Engineer: The target is a bacterial pyridoxamine 5'-phosphate oxidase family protein.

Target sequence: MATWAEFAHDDPDLAERARALLYRSGSGEALLATVRGETPPRIHPIAVAVIDDGLYAFILPSPKLTDLEGDGRFALHSYPDPRVPHELQIRGRVRRVDPNKQAALAKTWPFDVGSSPAFEFLIENLVIGVRADRQSWPPRYSSWPRRRNLS

Starting binder: MEYKDITKEQAEKVLKENGVESDVDFKEYGLLSPSATFKAKRDENGKVIALKLVSPDRKVTVLAFADGRWHVFIQTADGHVYLRDKDGTRLVQ

Predicted complex (target, then binder):
Amino acid sequence: MATWAEFAHDDPDLAERARALLYRSGSGEALLATVRGETPPRIHPIAVAVIDDGLYAFILPSPKLTDLEGDGRFALHSYPDPRVPHELQIRGRVRRVDPNKQAALAKTWPFDVGSSPAFEFLIENLVIGVRADRQSWPPRYSSWPRRRNLS
Amino acid sequence: MEYKDITKEQAEKVLKENGVESDVDFKEYGLLSPSATFKAKRDENGKVIALKLVSPDRKVTVLAFADGRWHVFIQTADGHVYLRDKDGTRLVQ
Repeated sequence: MATWAEFAHDDPDLAERARALLYRSGSGEALLATVRGETPPRIHPIAVAVIDDGLYAFILPSPKLTDLEGDGRFALHSYPDPRVPHELQIRGRVRRVDPNKQAALAKTWPFDVGSSPAFEFLIENLVIGVRADRQSWPPRYSSWPRRRNLS
Repeated sequence: MEYKDITKEQAEKVLKENGVESDVDFKEYGLLSPSATFKAKRDENGKVIALKLVSPDRKVTVLAFADGRWHVFIQTADGHVYLRDKDGTRLVQ
């Protein structure tokens, strides 16, 4: 698994495209899926940010916080835009941000996060799918780490 | 390029210049209070590229950008956070 910084260093063009899909509205947004053991997954909208070469979110008190603290597996999907047939998916595990970094992130956050924890998203797999328009098929996929050709 | 304090009058001028003055209701968002904060981020040429306006209780944050987009983050009493823009309001926490 890799930090955003490690991903961006390895493939800066793909990282810029991924960042653009997270920030499509002008603010960092995604749909977050969380799991805990054998229970069905949860999906919620969240605010995210790429700051100081890390991908972060604050998670307010909620069942998804329990999932991340007890399990830590996640998926992120770019927030859908029906006018643009491009998609980003990221999967991996979260890591809790230390208190000093959390305080620094809170100062930059667009809303008051109180004492809620911040998590860093560590990337195991990232995929961007692009279609020329909504009728085009198939999408062109770019992934990280780069996949060997599969048959 | 950090957000730095500006006056309410300066923020109103920037919103007018960006064409969105009527979209950001200072009364609705608690921005008429003397305890509200108003900050601007500038590029290397001194041009305002973003505003950050915060209600006294910090439950409402308005971001306004040089391209005419604006986002209002609203934290409700139940602990949820909503994002409002020209197209409507959606949950972001």

Analyst: All complexes here are modeled, so structures and binding outcomes alike are predictions, not measurements.

Engineer: The first variant changes the binder's lysine 86 to aspartate and glycine 88 to serine. Lys86 sits in a loop near the target's like-charged Arg83, while Gly88 has no steady contact. Does binding drop?

Analyst: Yes, predicted binding drops sharply. No reliable pose emerges, so contacts can't explain it. Strand 6 may need glycine's flexibility, but neither mutation is isolated.

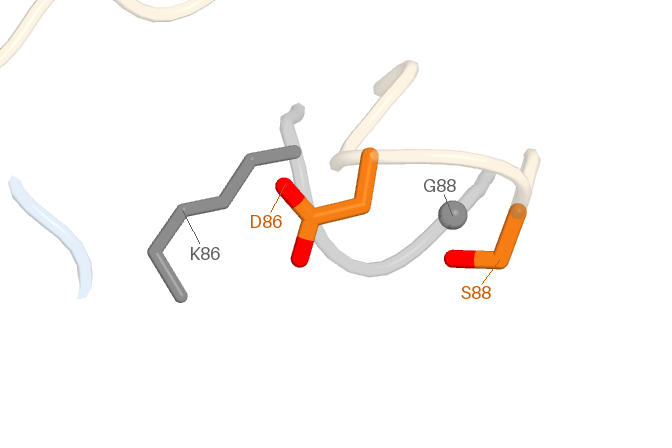
Lysine 86 to aspartate and glycine 88 to serine, with old side chains gray and new ones orange; target residues, elsewhere blue, are too distant to draw. The close-ups each come from a single predicted structure, whose polar contacts are dashed; only those that persist from model to model count as bonds in the text.

Engineer: Next, arginine 58 to tyrosine and histidine 71 to asparagine. Arg58 forms a salt bridge with the target's Asp112. His71, on strand 4, lies against the target's Ser25–Ser27 loop and hydrogen-bonds to it. Is binding lower or higher?

Analyst: Higher in the prediction, making this the incumbent. Tyr58 loses the bridge, but Asn71 adds a hydrogen bond to the backbone of the target's Ser27, and binder Phe65 settles against target Gly26. A compact amide probably suits this exposed backbone.

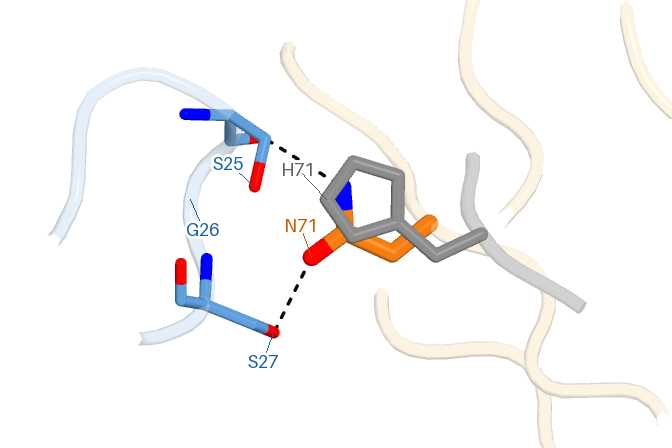
Histidine 71 to asparagine, beside target Ser25, Gly26 and Ser27.

Engineer: Now asparagine 71 to glycine and arginine 90 to threonine. Asn71 holds that loop, and Arg90, on strand 6, pairs with the target's Glu29 and rests on its Tyr79. Does this sacrifice strength?

Analyst: Yes, predicted strength falls. Gly71 lets go of the loop, and Thr90 keeps only the Tyr79 contact. Either lost polar anchor could be responsible.

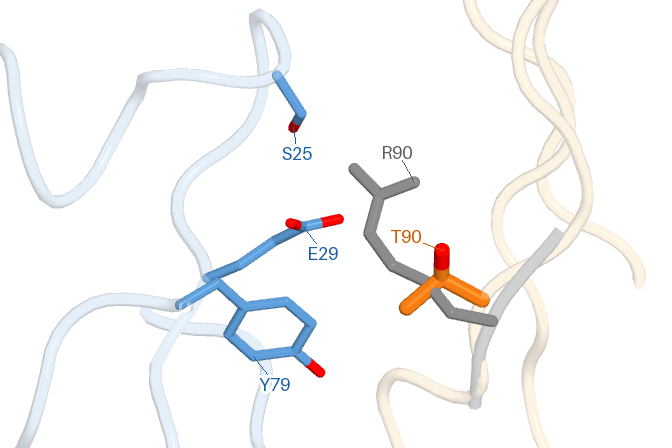
Arginine 90 to threonine, with target Ser25, Glu29 and Tyr79.

Engineer: Take leucine 83 to alanine and leucine 91 to glutamine. Leu83 grazes the target's Ser25, Ser27 and Glu29, and Leu91 rests on its Pro45. Will this bind worse?

Analyst: Yes, it is predicted to. Ala83 loses contact, while Gln91 stays on Pro45 and gains a backbone hydrogen bond to the target's Tyr79. That apparently can't offset losing two hydrophobic side chains.

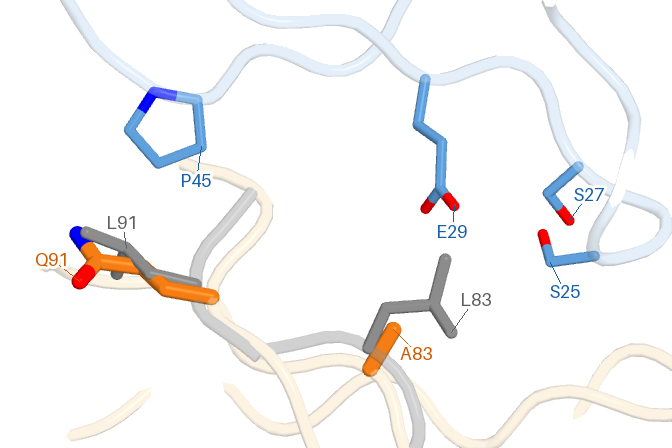
Leucine 91 to glutamine and leucine 83 to alanine, with target Ser25, Ser27, Glu29 and Pro45.

Engineer: Judge asparagine 71 back to histidine, with leucine 91 to methionine, at the target's Ser25 loop and Pro45 respectively. Does binding drop?

Analyst: Yes, modeled binding drops. Met91 still meets Pro45, but His71 lacks the bond to Ser27's backbone, and binder Arg69 loses its hold on the loop. This fits a preference for asparagine, though methionine may contribute.

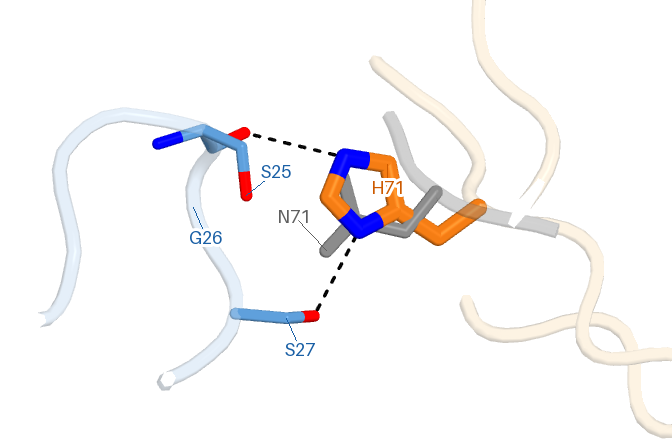
Asparagine 71 to histidine, beside target Ser25, Gly26 and Ser27.

Engineer: Then valine 81 to leucine and aspartate 87 to asparagine. Val81, on strand 5, touches the target's Phe111, and Asp87 forms a salt bridge with its Arg83. Lower or higher?

Analyst: Neither; the prediction is essentially the same, and the incumbent stays. Leu81 still touches Phe111 and Asn87 hydrogen-bonds to Arg83, so the charge at 87 seems dispensable.

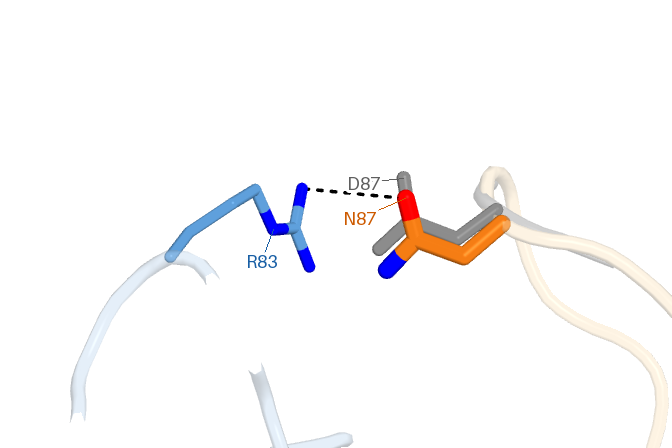
Aspartate 87 to asparagine, beside target Arg83.

Engineer: Does glutamine 10 to glutamate, with alanine 64 to leucine, sacrifice strength? They sit on helix 1 and strand 3, neither steadily touching the target.

Analyst: No, predicted strength improves, and both mutations join the incumbent. Neither new residue makes a steady contact, so the interface doesn't explain the gain.

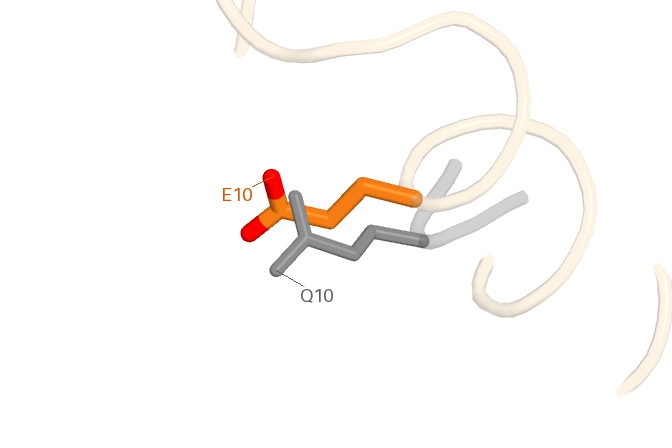
Glutamine 10 to glutamate, with no target residue near enough to draw.

Engineer: Consider glutamine 75 to isoleucine and aspartate 85 to glutamate. Gln75, on strand 4, hydrogen-bonds to the backbone of the target's Asp112. Asp85, on strand 5, brushes its Ser25. Will this bind worse?

Analyst: Yes, far worse in the model. Ile75 leans on the target's Phe111 and Asp112 but cannot make that bond, and Glu85 still only brushes Ser25. The pose shifts, costing contacts with the target's Tyr23, Gly26 and Pro110. Either mutation might cause that.

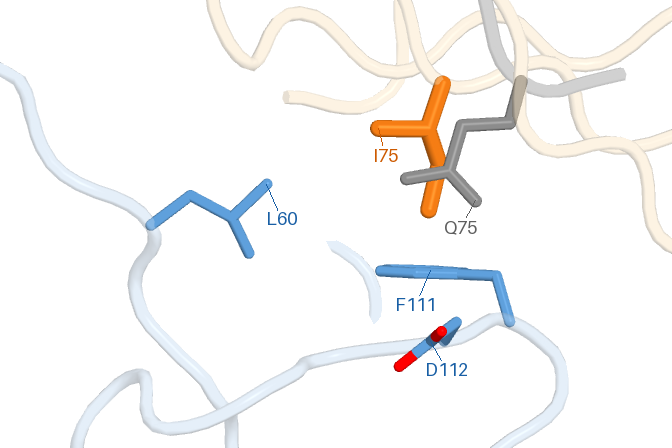
Glutamine 75 to isoleucine, with target Leu60, Phe111 and Asp112.

Engineer: Judge leucine 32 to aspartate with threonine 61 to asparagine. Leu32 is in a loop with no steady contact. Thr61, on strand 3, touches the target's Pro110 and hydrogen-bonds to its backbone. Does binding drop?

Analyst: No, predicted binding climbs, giving a new incumbent. Asp32 stays off the target, and Asn61 keeps the Pro110 contact without the bond. Binder Lys59 gains a salt bridge to the target's Asp112 and binder Gln75 packs there, which may help, though both also appear in weaker variants.

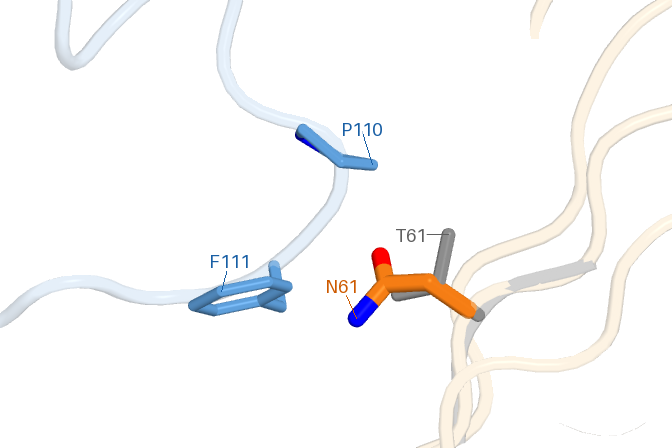
Threonine 61 to asparagine, with target Pro110 and Phe111.

Engineer: Next, phenylalanine 65 to tyrosine and glycine 79 to proline. Phe65, on strand 3, lies against the target's Gly26, and Gly79 skims its Leu60. Lower or higher?

Analyst: Much lower, as computed. Pro79 meets Leu60, but Tyr65 hardly reaches Gly26, and binder Arg69 and Asn71 lose their bonds to the target loop's backbone. The hydroxyl may displace that loop, or proline may distort strand 5.

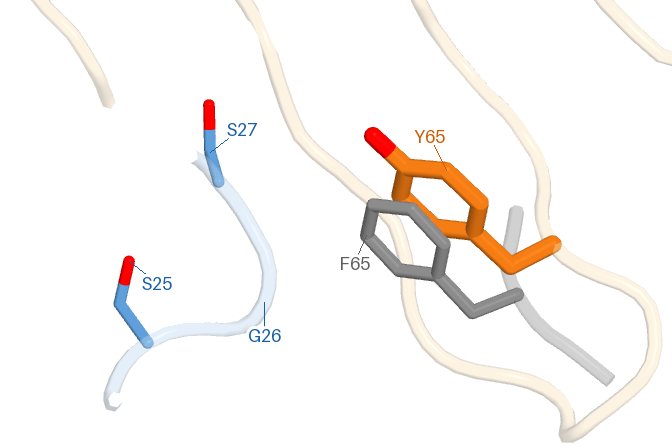
Phenylalanine 65 to tyrosine, beside target Ser25, Gly26 and Ser27.

Engineer: Does aspartate 23 to tyrosine, with leucine 63 to isoleucine, sacrifice strength? Asp23 is in a loop with no steady contact, and Leu63 grazes the target's Ser27 and Pro110.

Analyst: No, predicted strength is preserved, and the incumbent stays. Tyr23 makes no steady contact, and Ile63 sits more snugly on Pro110 without evident benefit.

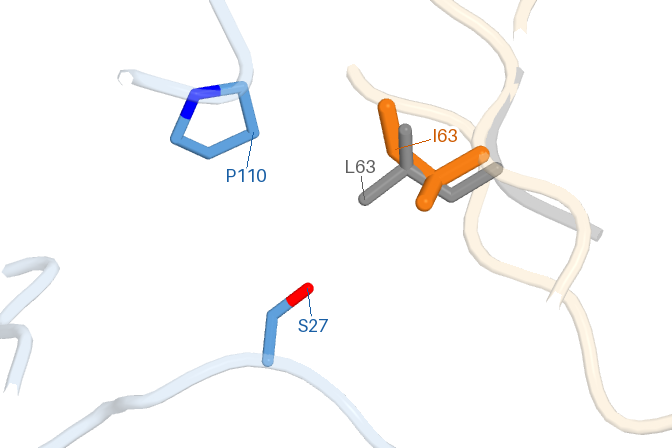
Leucine 63 to isoleucine, with target Ser27 and Pro110.

Engineer: Now phenylalanine 73 to leucine and leucine 83 to arginine. Phe73, on strand 4, spans the target's Ser27, Pro110 and Phe111, while Leu83 brushes its Ser25 and Glu29. Will this bind worse?

Analyst: Yes, the model has it far worse. Arg83 on the binder gains a salt bridge to Glu29 and hydrogen bonds to the target's Ser27 and Gly28, but Leu73 reaches only Pro110. The new polar contacts probably can't replace a ring joining two target loops.

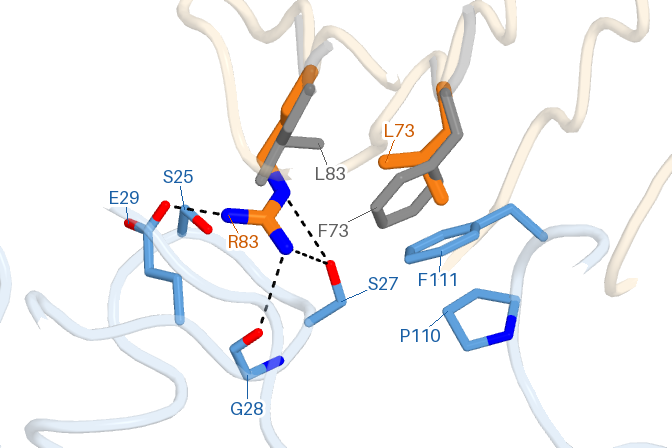
Leucine 83 to arginine and phenylalanine 73 to leucine, with target Ser25, Ser27, Gly28, Glu29, Pro110 and Phe111.

Engineer: Judge aspartate 23 to tyrosine again, with alanine 66 to proline. Both are loop residues without steady target contact. Does binding drop?

Analyst: No, predicted binding holds steady. Both remain off the target and seem tolerated, but neither is kept.

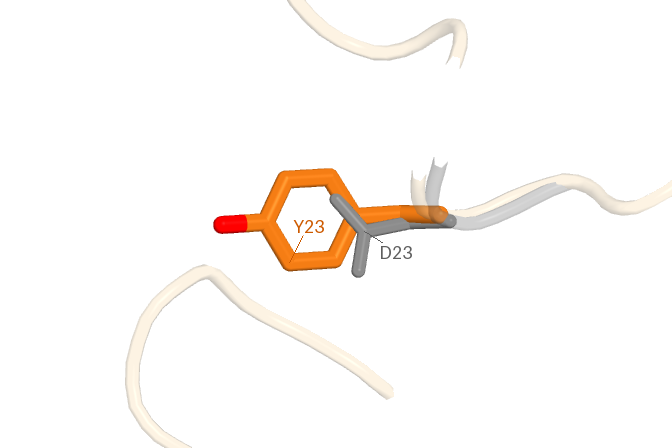
Aspartate 23 to tyrosine, with no target residue near enough to draw.

Engineer: Take phenylalanine 65 to tyrosine with glutamine 75 to asparagine. Phe65 covers the target's Gly26, and Gln75 presses on its Asp112 and bonds to that backbone. Lower or higher?

Analyst: Far lower in the prediction. Asn75 keeps the bond but not the packing, and Tyr65 leaves Gly26. Binder Arg69 and Asn71 lose the same bonds as in the earlier Tyr65 variant, which casts suspicion on tyrosine.

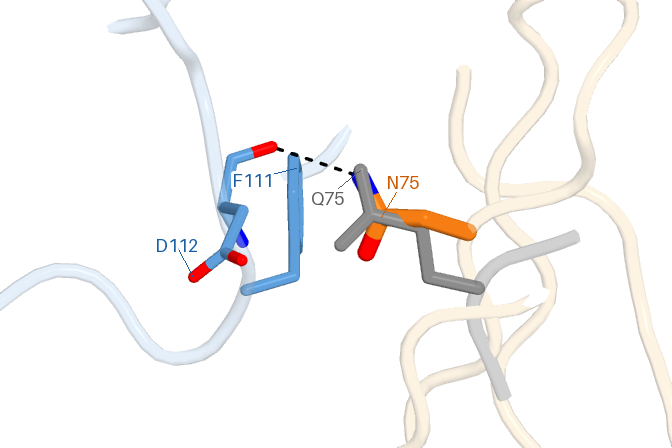
Glutamine 75 to asparagine, with target Phe111 and Asp112.

Engineer: Does phenylalanine 73 to glutamine, with aspartate 85 to asparagine, sacrifice strength? Phe73 spans the target's Ser27, Pro110 and Phe111, and Asp85 skims its Ser25.

Analyst: Yes, predicted strength falls steeply. Gln73 hydrogen-bonds to Ser27 and touches Pro110 but, like leucine, misses Phe111. Asn85 still skims Ser25, and binder Asn71 loses its bond to Ser27's backbone. The missing ring is a plausible cause, though not isolated.

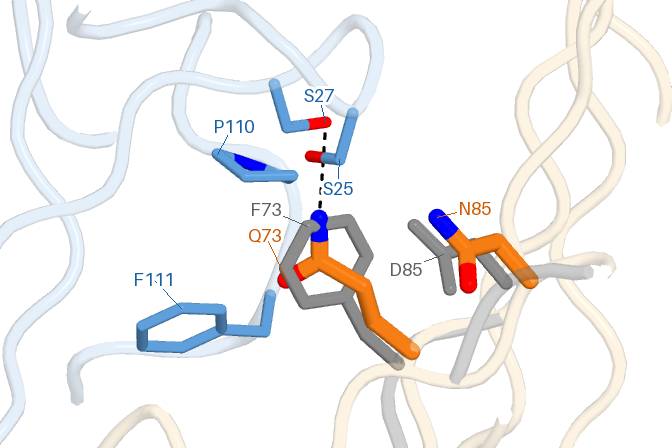
Phenylalanine 73 to glutamine and aspartate 85 to asparagine, with target Ser25, Ser27, Pro110 and Phe111.

Engineer: Then arginine 90 to asparagine and valine 92 to glutamine. Arg90 engages the target's Glu29 and Tyr79, and Val92 pairs backbone to backbone with its Ala47. Will this bind worse?

Analyst: Yes, it is expected to bind far worse, and no dependable pose forms. Asparagine lacks the charge for Glu29, and glutamine favors strands less than valine, so both could loosen strand 6.

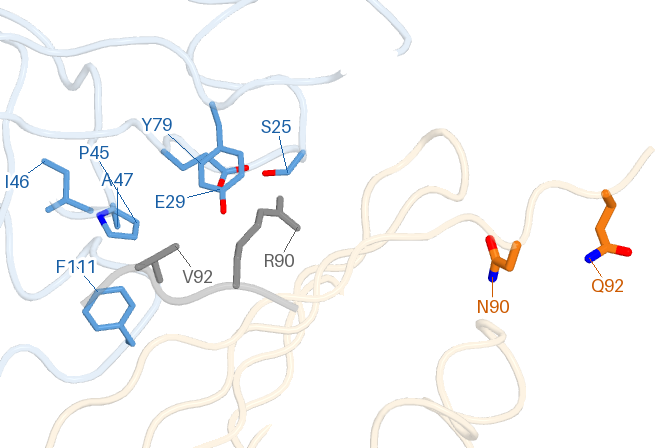
Valine 92 to glutamine and arginine 90 to asparagine, overlaid on the incumbent's pose, with target Ser25, Glu29, Pro45, Ile46, Ala47, Tyr79 and Phe111.

Engineer: Judge arginine 69 to histidine with arginine 90 to threonine. Arg69, on strand 4, bonds to the backbone of the target's Arg24, and Arg90 pairs with its Glu29. Does binding drop?

Analyst: Yes, modeled binding drops heavily. His69 merely touches the target's Gly26, and Thr90 rests on its Tyr79 without the salt bridge. Every variant replacing Arg90 fares worse, suggesting that the bridge matters, though each carries a second mutation.

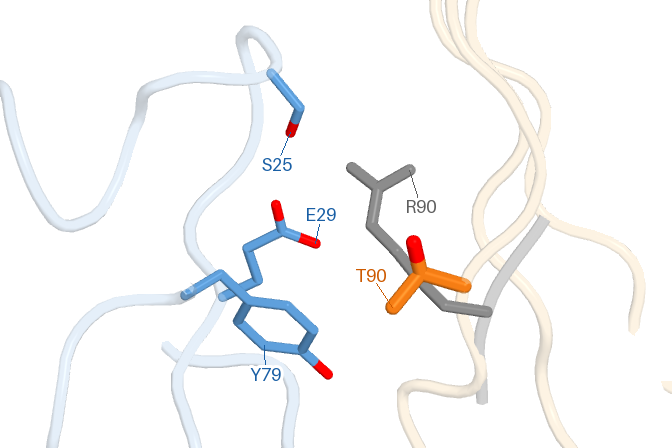
Arginine 90 to threonine, with target Ser25, Glu29 and Tyr79.

Engineer: Consider valine 81 to isoleucine and aspartate 85 to glutamate. Val81 touches the target's Phe111, and Asp85 brushes its Ser25. Lower or higher?

Analyst: Much lower, by prediction. Ile81 adds contact with the target's Leu60 and Glu85 still brushes Ser25, but binder Asn71 loses its bond to target Ser27's backbone. Leucine is tolerated at 81, whereas every variant replacing Asp85 fares far worse. Asp85 may support the binder's own shape; its faint contact explains little.

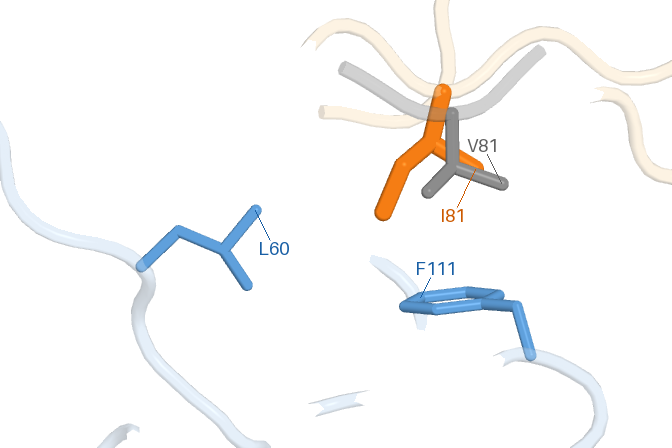
Valine 81 to isoleucine, with target Leu60 and Phe111.

Engineer: Which design is best overall?

Analyst: The incumbent carrying Glu10, Asp32, Tyr58, Asn61, Leu64 and Asn71. It has a confidently modeled interface and is predicted to bind far better than the start.

Its sequence: MEYKDITKEEAEKVLKENGVESDVDFKEYGLDSPSATFKAKRDENGKVIALKLVSPDYKVNVLLFADGRWNVFIQTADGHVYLRDKDGTRLVQ

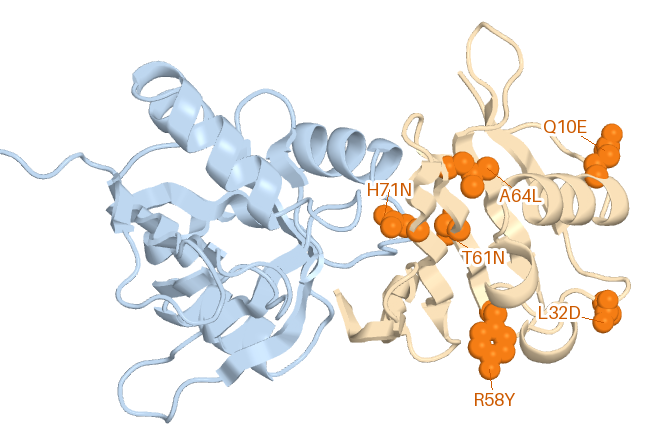
The final complex, target pale blue and binder pale orange, with side chains that differ from the start as orange spheres.

Engineer: What does this target want from a binder?

Analyst: The predictions favor a sheet that holds two target loops and pairs with a target strand. At the target's Arg24–Ser27 loop, they favor hydrogen bonds from Asn71 and Arg69, with Phe65 against Gly26. The target's Pro110 and Phe111 suit an aromatic Phe73 and an aliphatic residue at 81, while its Asp112 takes Gln75 and Lys59. On strand 6, they favor Arg90 for the target's Glu29, Leu91 for its Pro45, and Val92 pairing with its Ala47.

They disfavor tyrosine at 65, removing the ring at 73, and replacing Gln75, Asp85 or Arg90, and they urge caution at 86 and 88. Since the mutations come in pairs, each of these preferences remains an inference.